Residue swaps in a minibinder against an HTH asnC-type domain-containing protein

The target is an HTH asnC-type domain-containing protein.

Target sequence: MDPIDHRILDELQRDARLTFAELGRRVGLSPPAVSERVARLEADGVITGYHAALDLARLGRPVQAVLHLQVDRARYGRALEKVQELDEVLVCYRTTGSSSLLMIVAVPSMEAMEVLIDKLLPLGEPVTQMILSTPIARRPVTPTCRS

Starting binder: GMSLTAKHSRDGKHNPAVLELSSRRESDKAIEVAKEFIAKLTDPQEIEAAKRMLAEIEKKAAKSDEVRVILKVGSKKGLMAIMKMYWPLVQALQ

The two are predicted to dock like this:
Amino acid sequence: MDPIDHRILDELQRDARLTFAELGRRVGLSPPAVSERVARLEADGVITGYHAALDLARLGRPVQAVLHLQVDRARYGRALEKVQELDEVLVCYRTTGSSSLLMIVAVPSMEAMEVLIDKLLPLGEPVTQMILSTPIARRPVTPTCRS
Amino acid sequence: GMSLTAKHSRDGKHNPAVLELSSRRESDKAIEVAKEFIAKLTDPQEIEAAKRMLAEIEKKAAKSDEVRVILKVGSKKGLMAIMKMYWPLVQALQ
Repeated sequence: MDPIDHRILDELQRDARLTFAELGRRVGLSPPAVSERVARLEADGVITGYHAALDLARLGRPVQAVLHLQVDRARYGRALEKVQELDEVLVCYRTTGSSSLLMIVAVPSMEAMEVLIDKLLPLGEPVTQMILSTPIARRPVTPTCRS
Repeated sequence: GMSLTAKHSRDGKHNPAVLELSSRRESDKAIEVAKEFIAKLTDPQEIEAAKRMLAEIEKKAAKSDEVRVILKVGSKKGLMAIMKMYWPLVQALQ
């Protein structure tokens, strides 16, 4: 990636709805030249997708938590399959340690949280930590720049 | 800042809740919220757990601006009541 690619990525992380004409004006390229670079960044997997950022409370899911689930090694595959079915789970990480899953969840109410915890109990030992706020939600990433 | 951490278990017997409050303001608000919440409860296991948590907060807040309570709750209903009790506090501190 060259410096122009870095500027394109910076602009798109802030506003992905920019037209190629607008993006071109910001980075000093014609619209066809910008389009070619964006297509290459997508094809190379540098840009993995585009998504709208949403206010979960306004969508009826104001209760958020970190769920840590410690899962028996023998049951890990089934636990992951179950977790993938749960619409409440926004992100799931497999962390170091013995078959640990760390999840960010959003649900409509504490009653819904109880139902979710009940679904996880057969799979392992859930630990719930309530999220108070999100001081940093999504920060634009500056490439650290080697190769 | 405030934290509430709850460990859940299938047998319902080993359900620790850890509550941390880091200021007099947080402790005063937690006590106020707890009293209002308890007044609305009807289930004996919920009442028992919530009252035990409130008593520990009051006891420790009398001695310190920073409060850490570890409560072993003997029932799933009691643990969920403690979690539900502090949801209004979470909202108030956002």

Nothing here was measured: both the structures and the outcomes are computed predictions.

The first swap is Lys84→Asn in binder helix 3, where the lysine rests against target Met110 and forms a salt bridge with Glu114. It makes predicted binding weaker, so the starting binder remains the working design. No reliable complex emerges, but short, neutral asparagine probably cannot replace the charge pair.

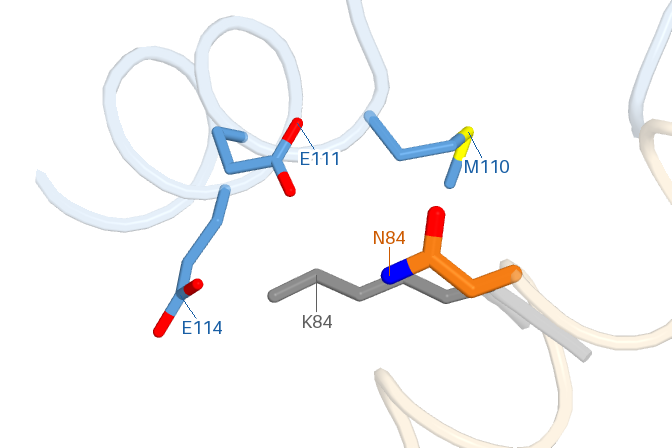
Lys84→Asn, with the old side chain gray, the new one orange, and target Met110, Glu111 and Glu114 blue. Throughout, dashed lines are the polar contacts of just the one model drawn; the text counts only contacts that most of the models share.

Next is Thr5→Asp + Ala6→Gly + Lys76→Glu. In binder strand 1, Thr5 grazes target residues 127–129 and Ala6 shares a backbone hydrogen bond with target Thr128. Lys76, in helix 3, pairs with target Asp118. Per the model, affinity probably falls sharply, and the binder's placement is uncertain. Glycine may loosen the strand, and glutamate may repel Asp118.

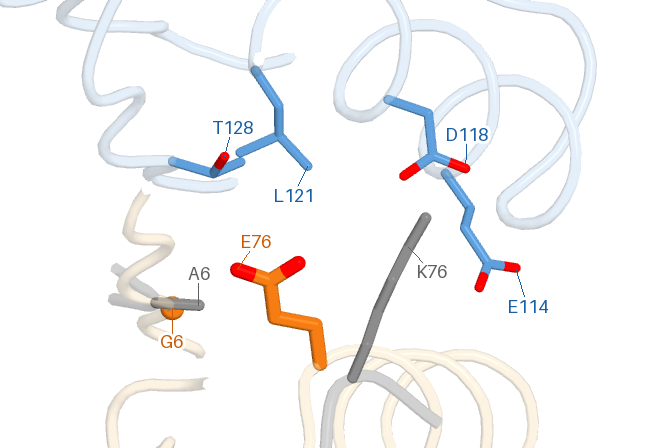
Lys76→Glu + Ala6→Gly with target Glu114, Asp118, Leu121 and Thr128.

Arg10→Ala changes a binder loop residue that touches target Leu121 and hydrogen-bonds to the Pro122 backbone. The prediction is a loss. The new contacts are unresolved, but a methyl group is presumably too short for either job.

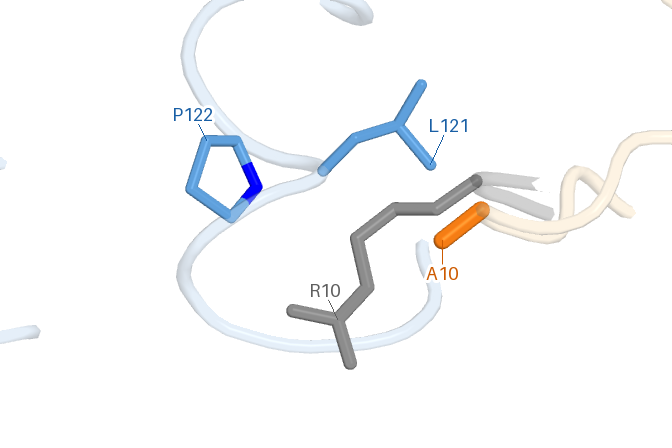
Arg10→Ala with target Leu121 and Pro122.

Leu4→Glu + Ala6→Glu + Val90→Leu alters the backbone-bonded Ala6, a strand leucine skimming target residues 128–130, and a helix 3 valine against target Leu132. This variant is predicted to associate far less readily, with no dependable docking. Two carboxylates may suit this partly hydrophobic surface poorly, though no swap is isolated.

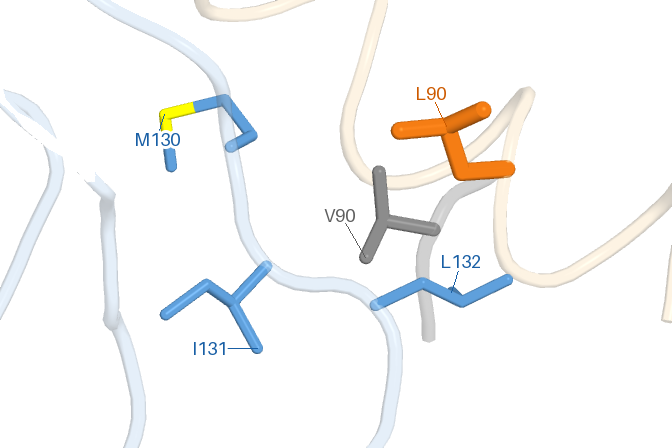
Val90→Leu with target Met130, Ile131 and Leu132.

In Lys7→Ile + His8→Ser, the old lysine pairs with target Glu125 and touches Val127. The histidine lies against target Ile117 and Pro126, hydrogen-bonding to Pro126 and Thr128. Modelled binding becomes much weaker, and the geometry is unclear. Losing a charge pair and the ring's packing together could explain it.

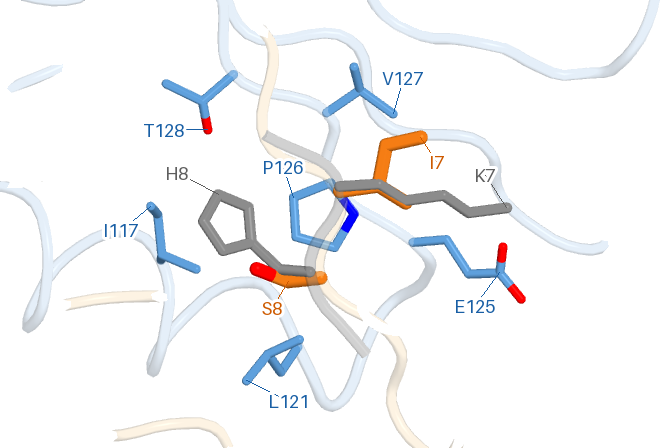
Lys7→Ile + His8→Ser with target Ile117, Glu125, Pro126, Val127 and Thr128.

Ala6→Tyr + Arg10→Val replaces the residues bonded to the target backbone at Thr128 and Pro122. Computed affinity drops steeply, without a trustworthy complex. Valine's side chain cannot donate a hydrogen bond, though tyrosine's bulk may matter too.

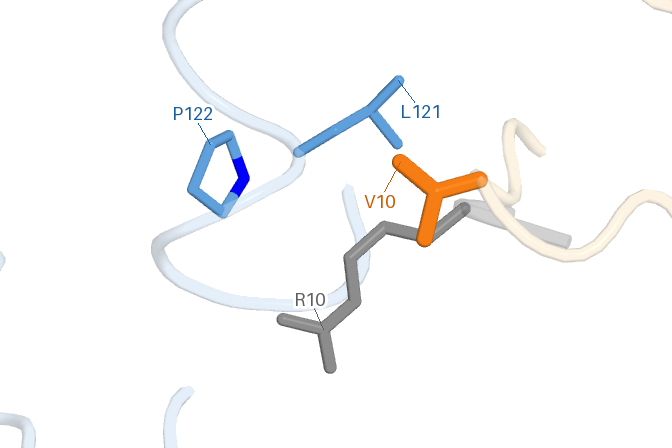
Arg10→Val with target Leu121 and Pro122.

Thr5→Asn + Gln94→Leu changes the lightly engaged strand threonine and the binder's terminal glutamine, which hydrogen-bonds to the backbone of target Leu132. The prediction is a large loss, with no settled placement. Leucine cannot make that side-chain bond, but such modest contacts hardly explain the size of the drop.

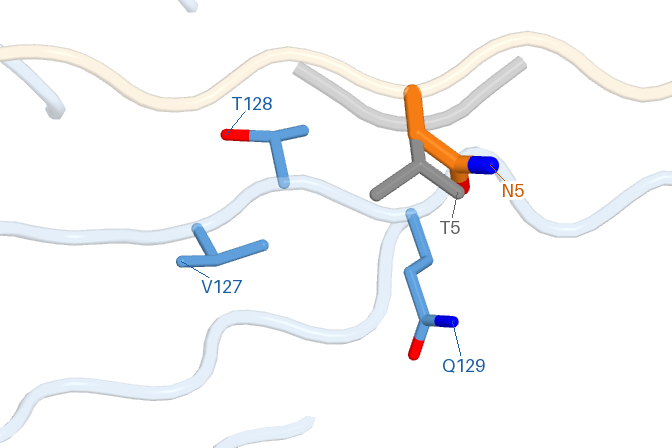
Thr5→Asn with target Val127, Thr128 and Gln129.

Lys76→Tyr changes only the partner of target Asp118. The variant is expected to associate far less readily, and its contacts cannot be assigned. The likely cost is the salt bridge, which a neutral ring cannot supply.

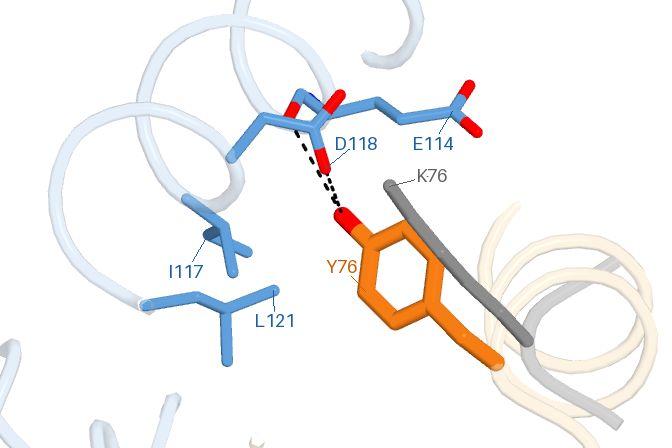
Lys76→Tyr with target Glu114, Ile117, Asp118 and Leu121.

Ala6→Gln + Lys7→Gln + Lys76→His replaces the partners of target Thr128, Glu125 and Asp118. It makes predicted binding much weaker, leaving no credible pose. Glutamine is neutral and histidine mostly so, which probably removes both salt bridges.

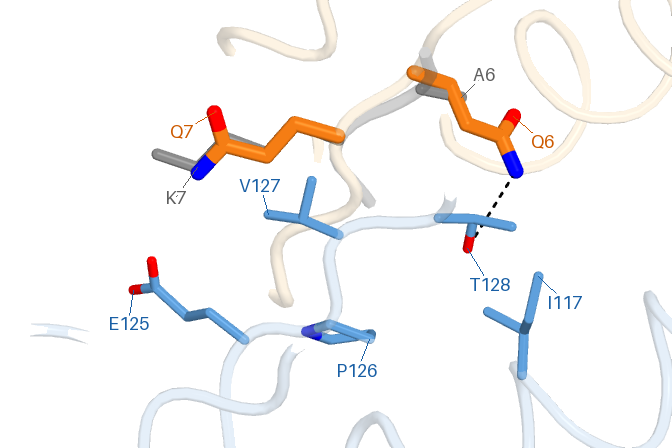
Ala6→Gln + Lys7→Gln with target Glu125, Val127 and Thr128.

Lys84→Met returns to the lysine contacting target Met110 and Glu114. Per the model, affinity probably falls a long way, and the arrangement is uncertain. Methionine keeps a long, flexible chain, so this result and the asparagine one both suggest that the charge matters.

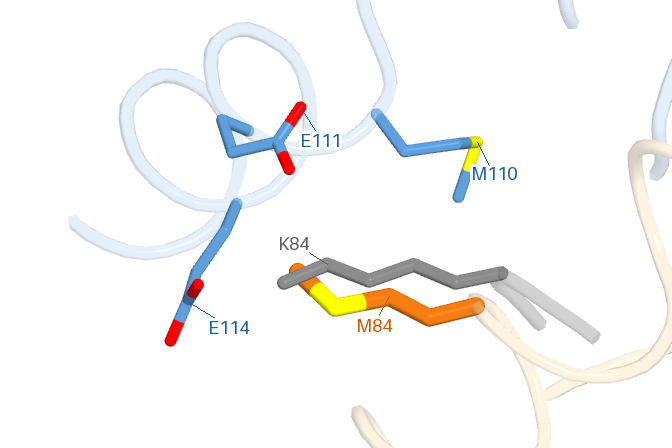
Lys84→Met with target Met110, Glu111 and Glu114.

Arg10→Tyr + Lys84→Arg + Val90→Tyr changes residues facing target Leu121, Glu114 and Leu132, respectively. The computed call is a large loss, with no reliable structure. Arginine preserves the charge at 84, so the tyrosines are plausible causes, but the effects cannot be separated.

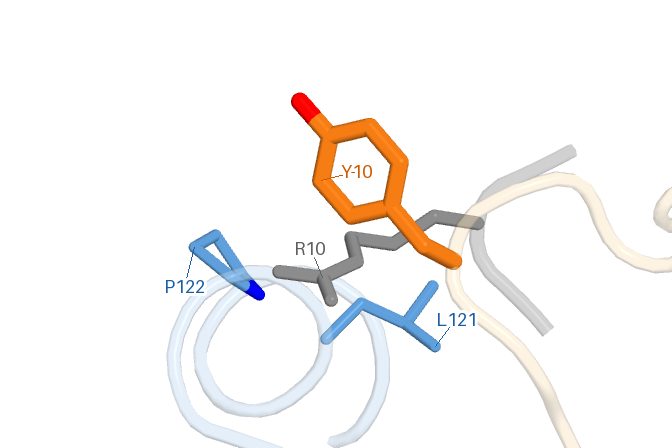
Arg10→Tyr with target Leu121 and Pro122.

Tyr86→Phe, still on the starting binder, removes a hydroxyl from a helix 3 residue with no consistent target contact. The variant is predicted to associate more readily and becomes the working design. Phe86 makes no lasting contact here either, but binder Val90 now reaches target Met130, while Gln94 loses its bond to target Leu132. A less polar ring may help the helix settle beside this hydrophobic patch.

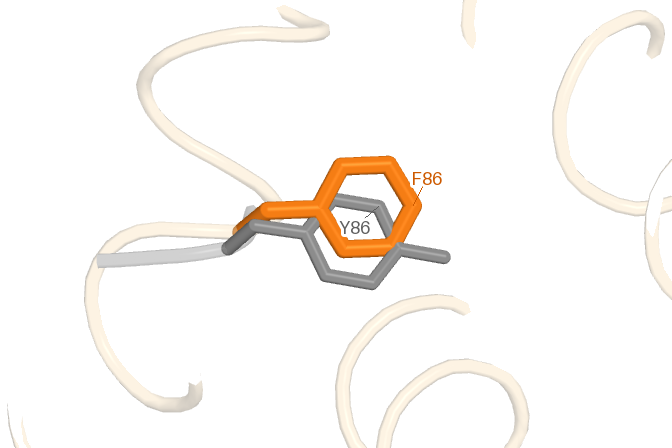
Tyr86→Phe, with no target residue close enough to draw.

Ala6→Trp + Met83→Ile + Leu93→Ile changes the strand alanine and two helix 3 residues: Met83 touches target Met110 and Thr128, and Leu93 touches target Leu132. Modelled binding is weaker, so the swaps are dropped. Trp6 keeps the backbone bond and lies against target Met110, Thr128 and Met130, but Ile83 retains only Met110 and Ile93 disengages. Binder Lys84 gains a salt bridge to target Glu111, and Gln94 recovers its hydrogen bond. Lost helix packing may outweigh these additions.

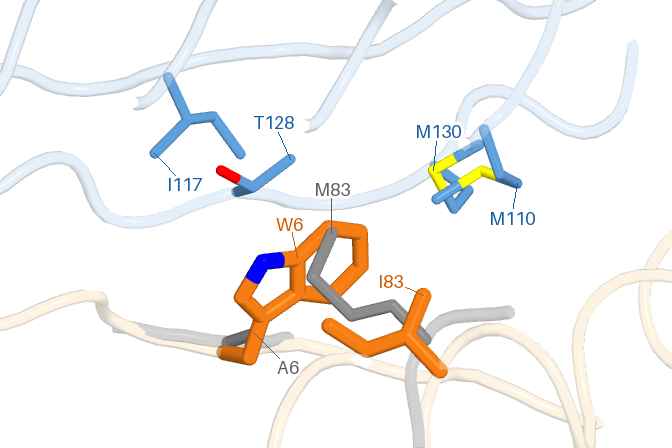
Ala6→Trp + Met83→Ile with target Met110, Ile117, Thr128 and Met130.

Thr5→Lys + Ala6→Tyr + Lys7→Asn rewrites the strand residues bonded to target Gln129, Thr128 and Glu125. Per the model, this probably lowers affinity, and the working design stays. The new residues still touch target residues 127–129 and Tyr6 keeps the backbone bond, but the Gln129 hydrogen bond and Glu125 salt bridge disappear. Contacts elsewhere shift both ways. Packing may be a poor substitute for those polar interactions.

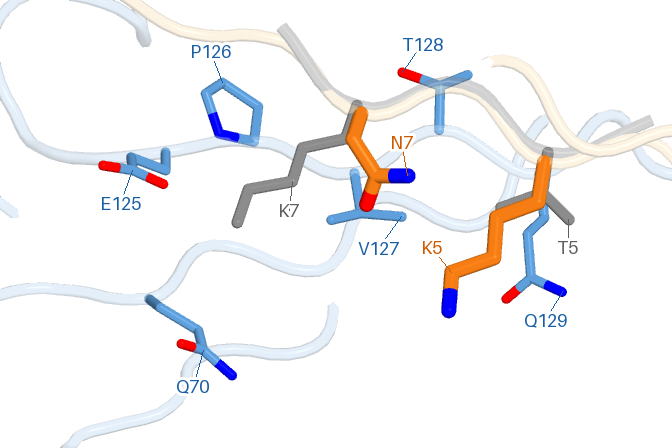
Thr5→Lys + Lys7→Asn with target Glu125, Val127 and Gln129.

Pro16→Tyr + Lys35→Glu changes binder strand 2 and helix 1, at sites with no regular target contact. The prediction is a gain, and both swaps join the working design. Neither new residue engages the target. However, binder Leu4 gains packing and a backbone bond with target Met130, Arg10 touches target Leu121, and Lys7 lets go of target Glu125. Replacing proline may regularize the binder's sheet, though neither swap is tested alone.

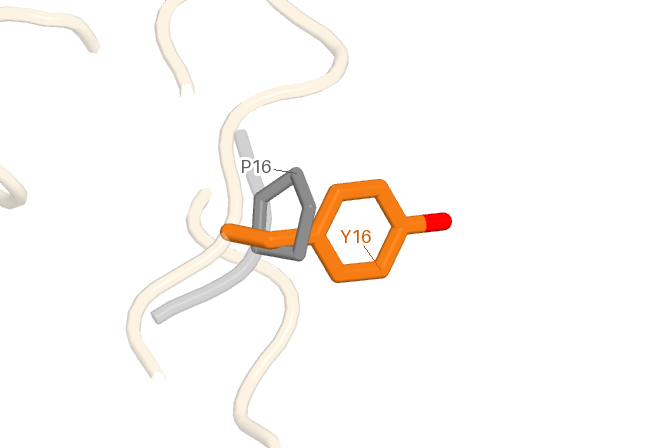
Pro16→Tyr, with no target residue close enough to draw.

In Lys84→Met + Gln94→Trp, the old lysine touches target Met110 and Glu111 and pairs with Glu114, while the glutamine rests on target Leu132. The variant is expected to associate less readily and is set aside. Both new residues keep the packing, but the salt bridge goes, as do binder Leu4's contacts with target Met130. That fits the earlier evidence for charge at 84.

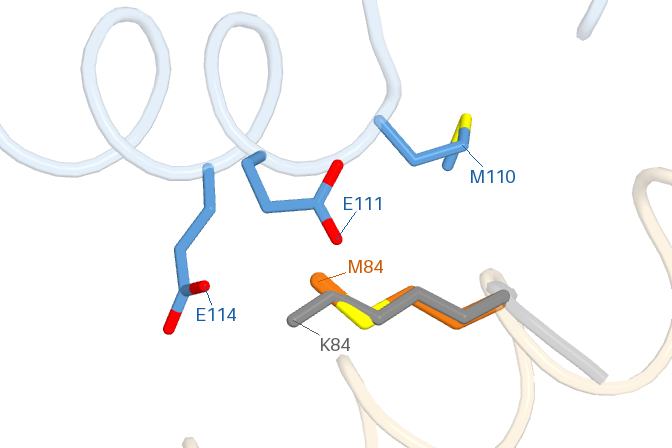
Lys84→Met with target Met110, Glu111 and Glu114.

Ala50→Val + Lys72→Glu + Pro88→Asn changes binder helix 2, strand 3 and helix 3, all at sites without persistent target contact. It makes predicted binding stronger, and all three swaps are kept. The new residues also stay off the target. Binder Thr5 hydrogen-bonds to target Gln129, Lys7 regains target Glu125 and Met83 reaches target Ile117, while Leu4 and Gln94 lose their contacts. Removing a proline may steady helix 3, but the contacts do not establish a cause.

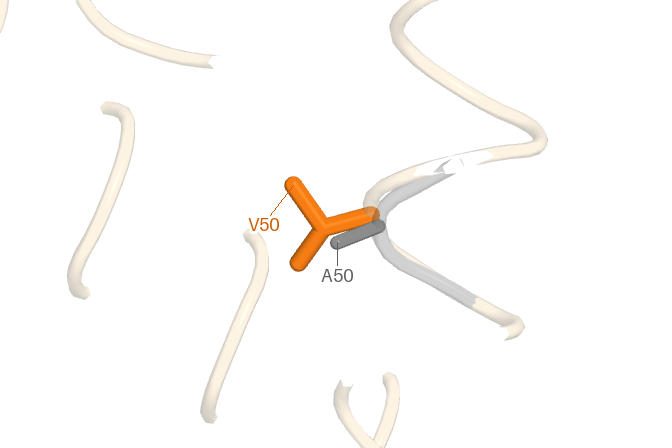
Ala50→Val, with no target residue close enough to draw.

The best design overall carries Pro16→Tyr + Lys35→Glu + Ala50→Val + Lys72→Glu + Tyr86→Phe + Pro88→Asn. It is predicted to bind far better than the start, with a confidently modelled interface.

Final binder: GMSLTAKHSRDGKHNYAVLELSSRRESDKAIEVAEEFIAKLTDPQEIEAVKRMLAEIEKKAAKSDEVRVILEVGSKKGLMAIMKMFWNLVQALQ

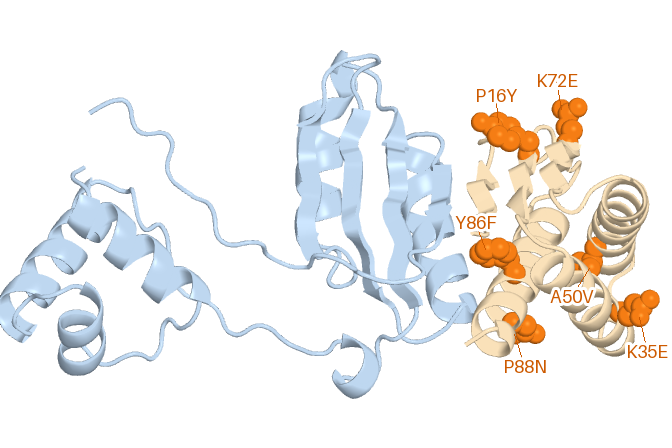
The final complex, with the target pale blue, the binder pale orange and the changed side chains as orange spheres.

For this target, the predictions favor a binder strand and loop that hydrogen-bond along target residues 121–129. That means threonine at 5, small alanine at 6, lysine at 7, histidine at 8 and long, hydrogen-donating arginine at 10, even though it ends up near the like charge of target Arg75. On helix 3, they favor lysines at 76 and 84, opposite target Asp118 and Glu114. Binder Met80 and Met83 supply flexible hydrophobic packing around target Met110, and Trp87 spans target Pro62, Val63, Met110 and Met130. In the final complex, binder Phe86 also reaches target Met130 and joins Val90 against Leu132.

The predictions argue against neutralizing Lys76 or Lys84 and against shortening Arg10. Rewriting strand 1 also fares poorly, though that evidence comes only from combined swaps. They favor preserving the contact residues and adjusting the scaffold around them, since every computed gain comes from positions that had no stable target contact when changed.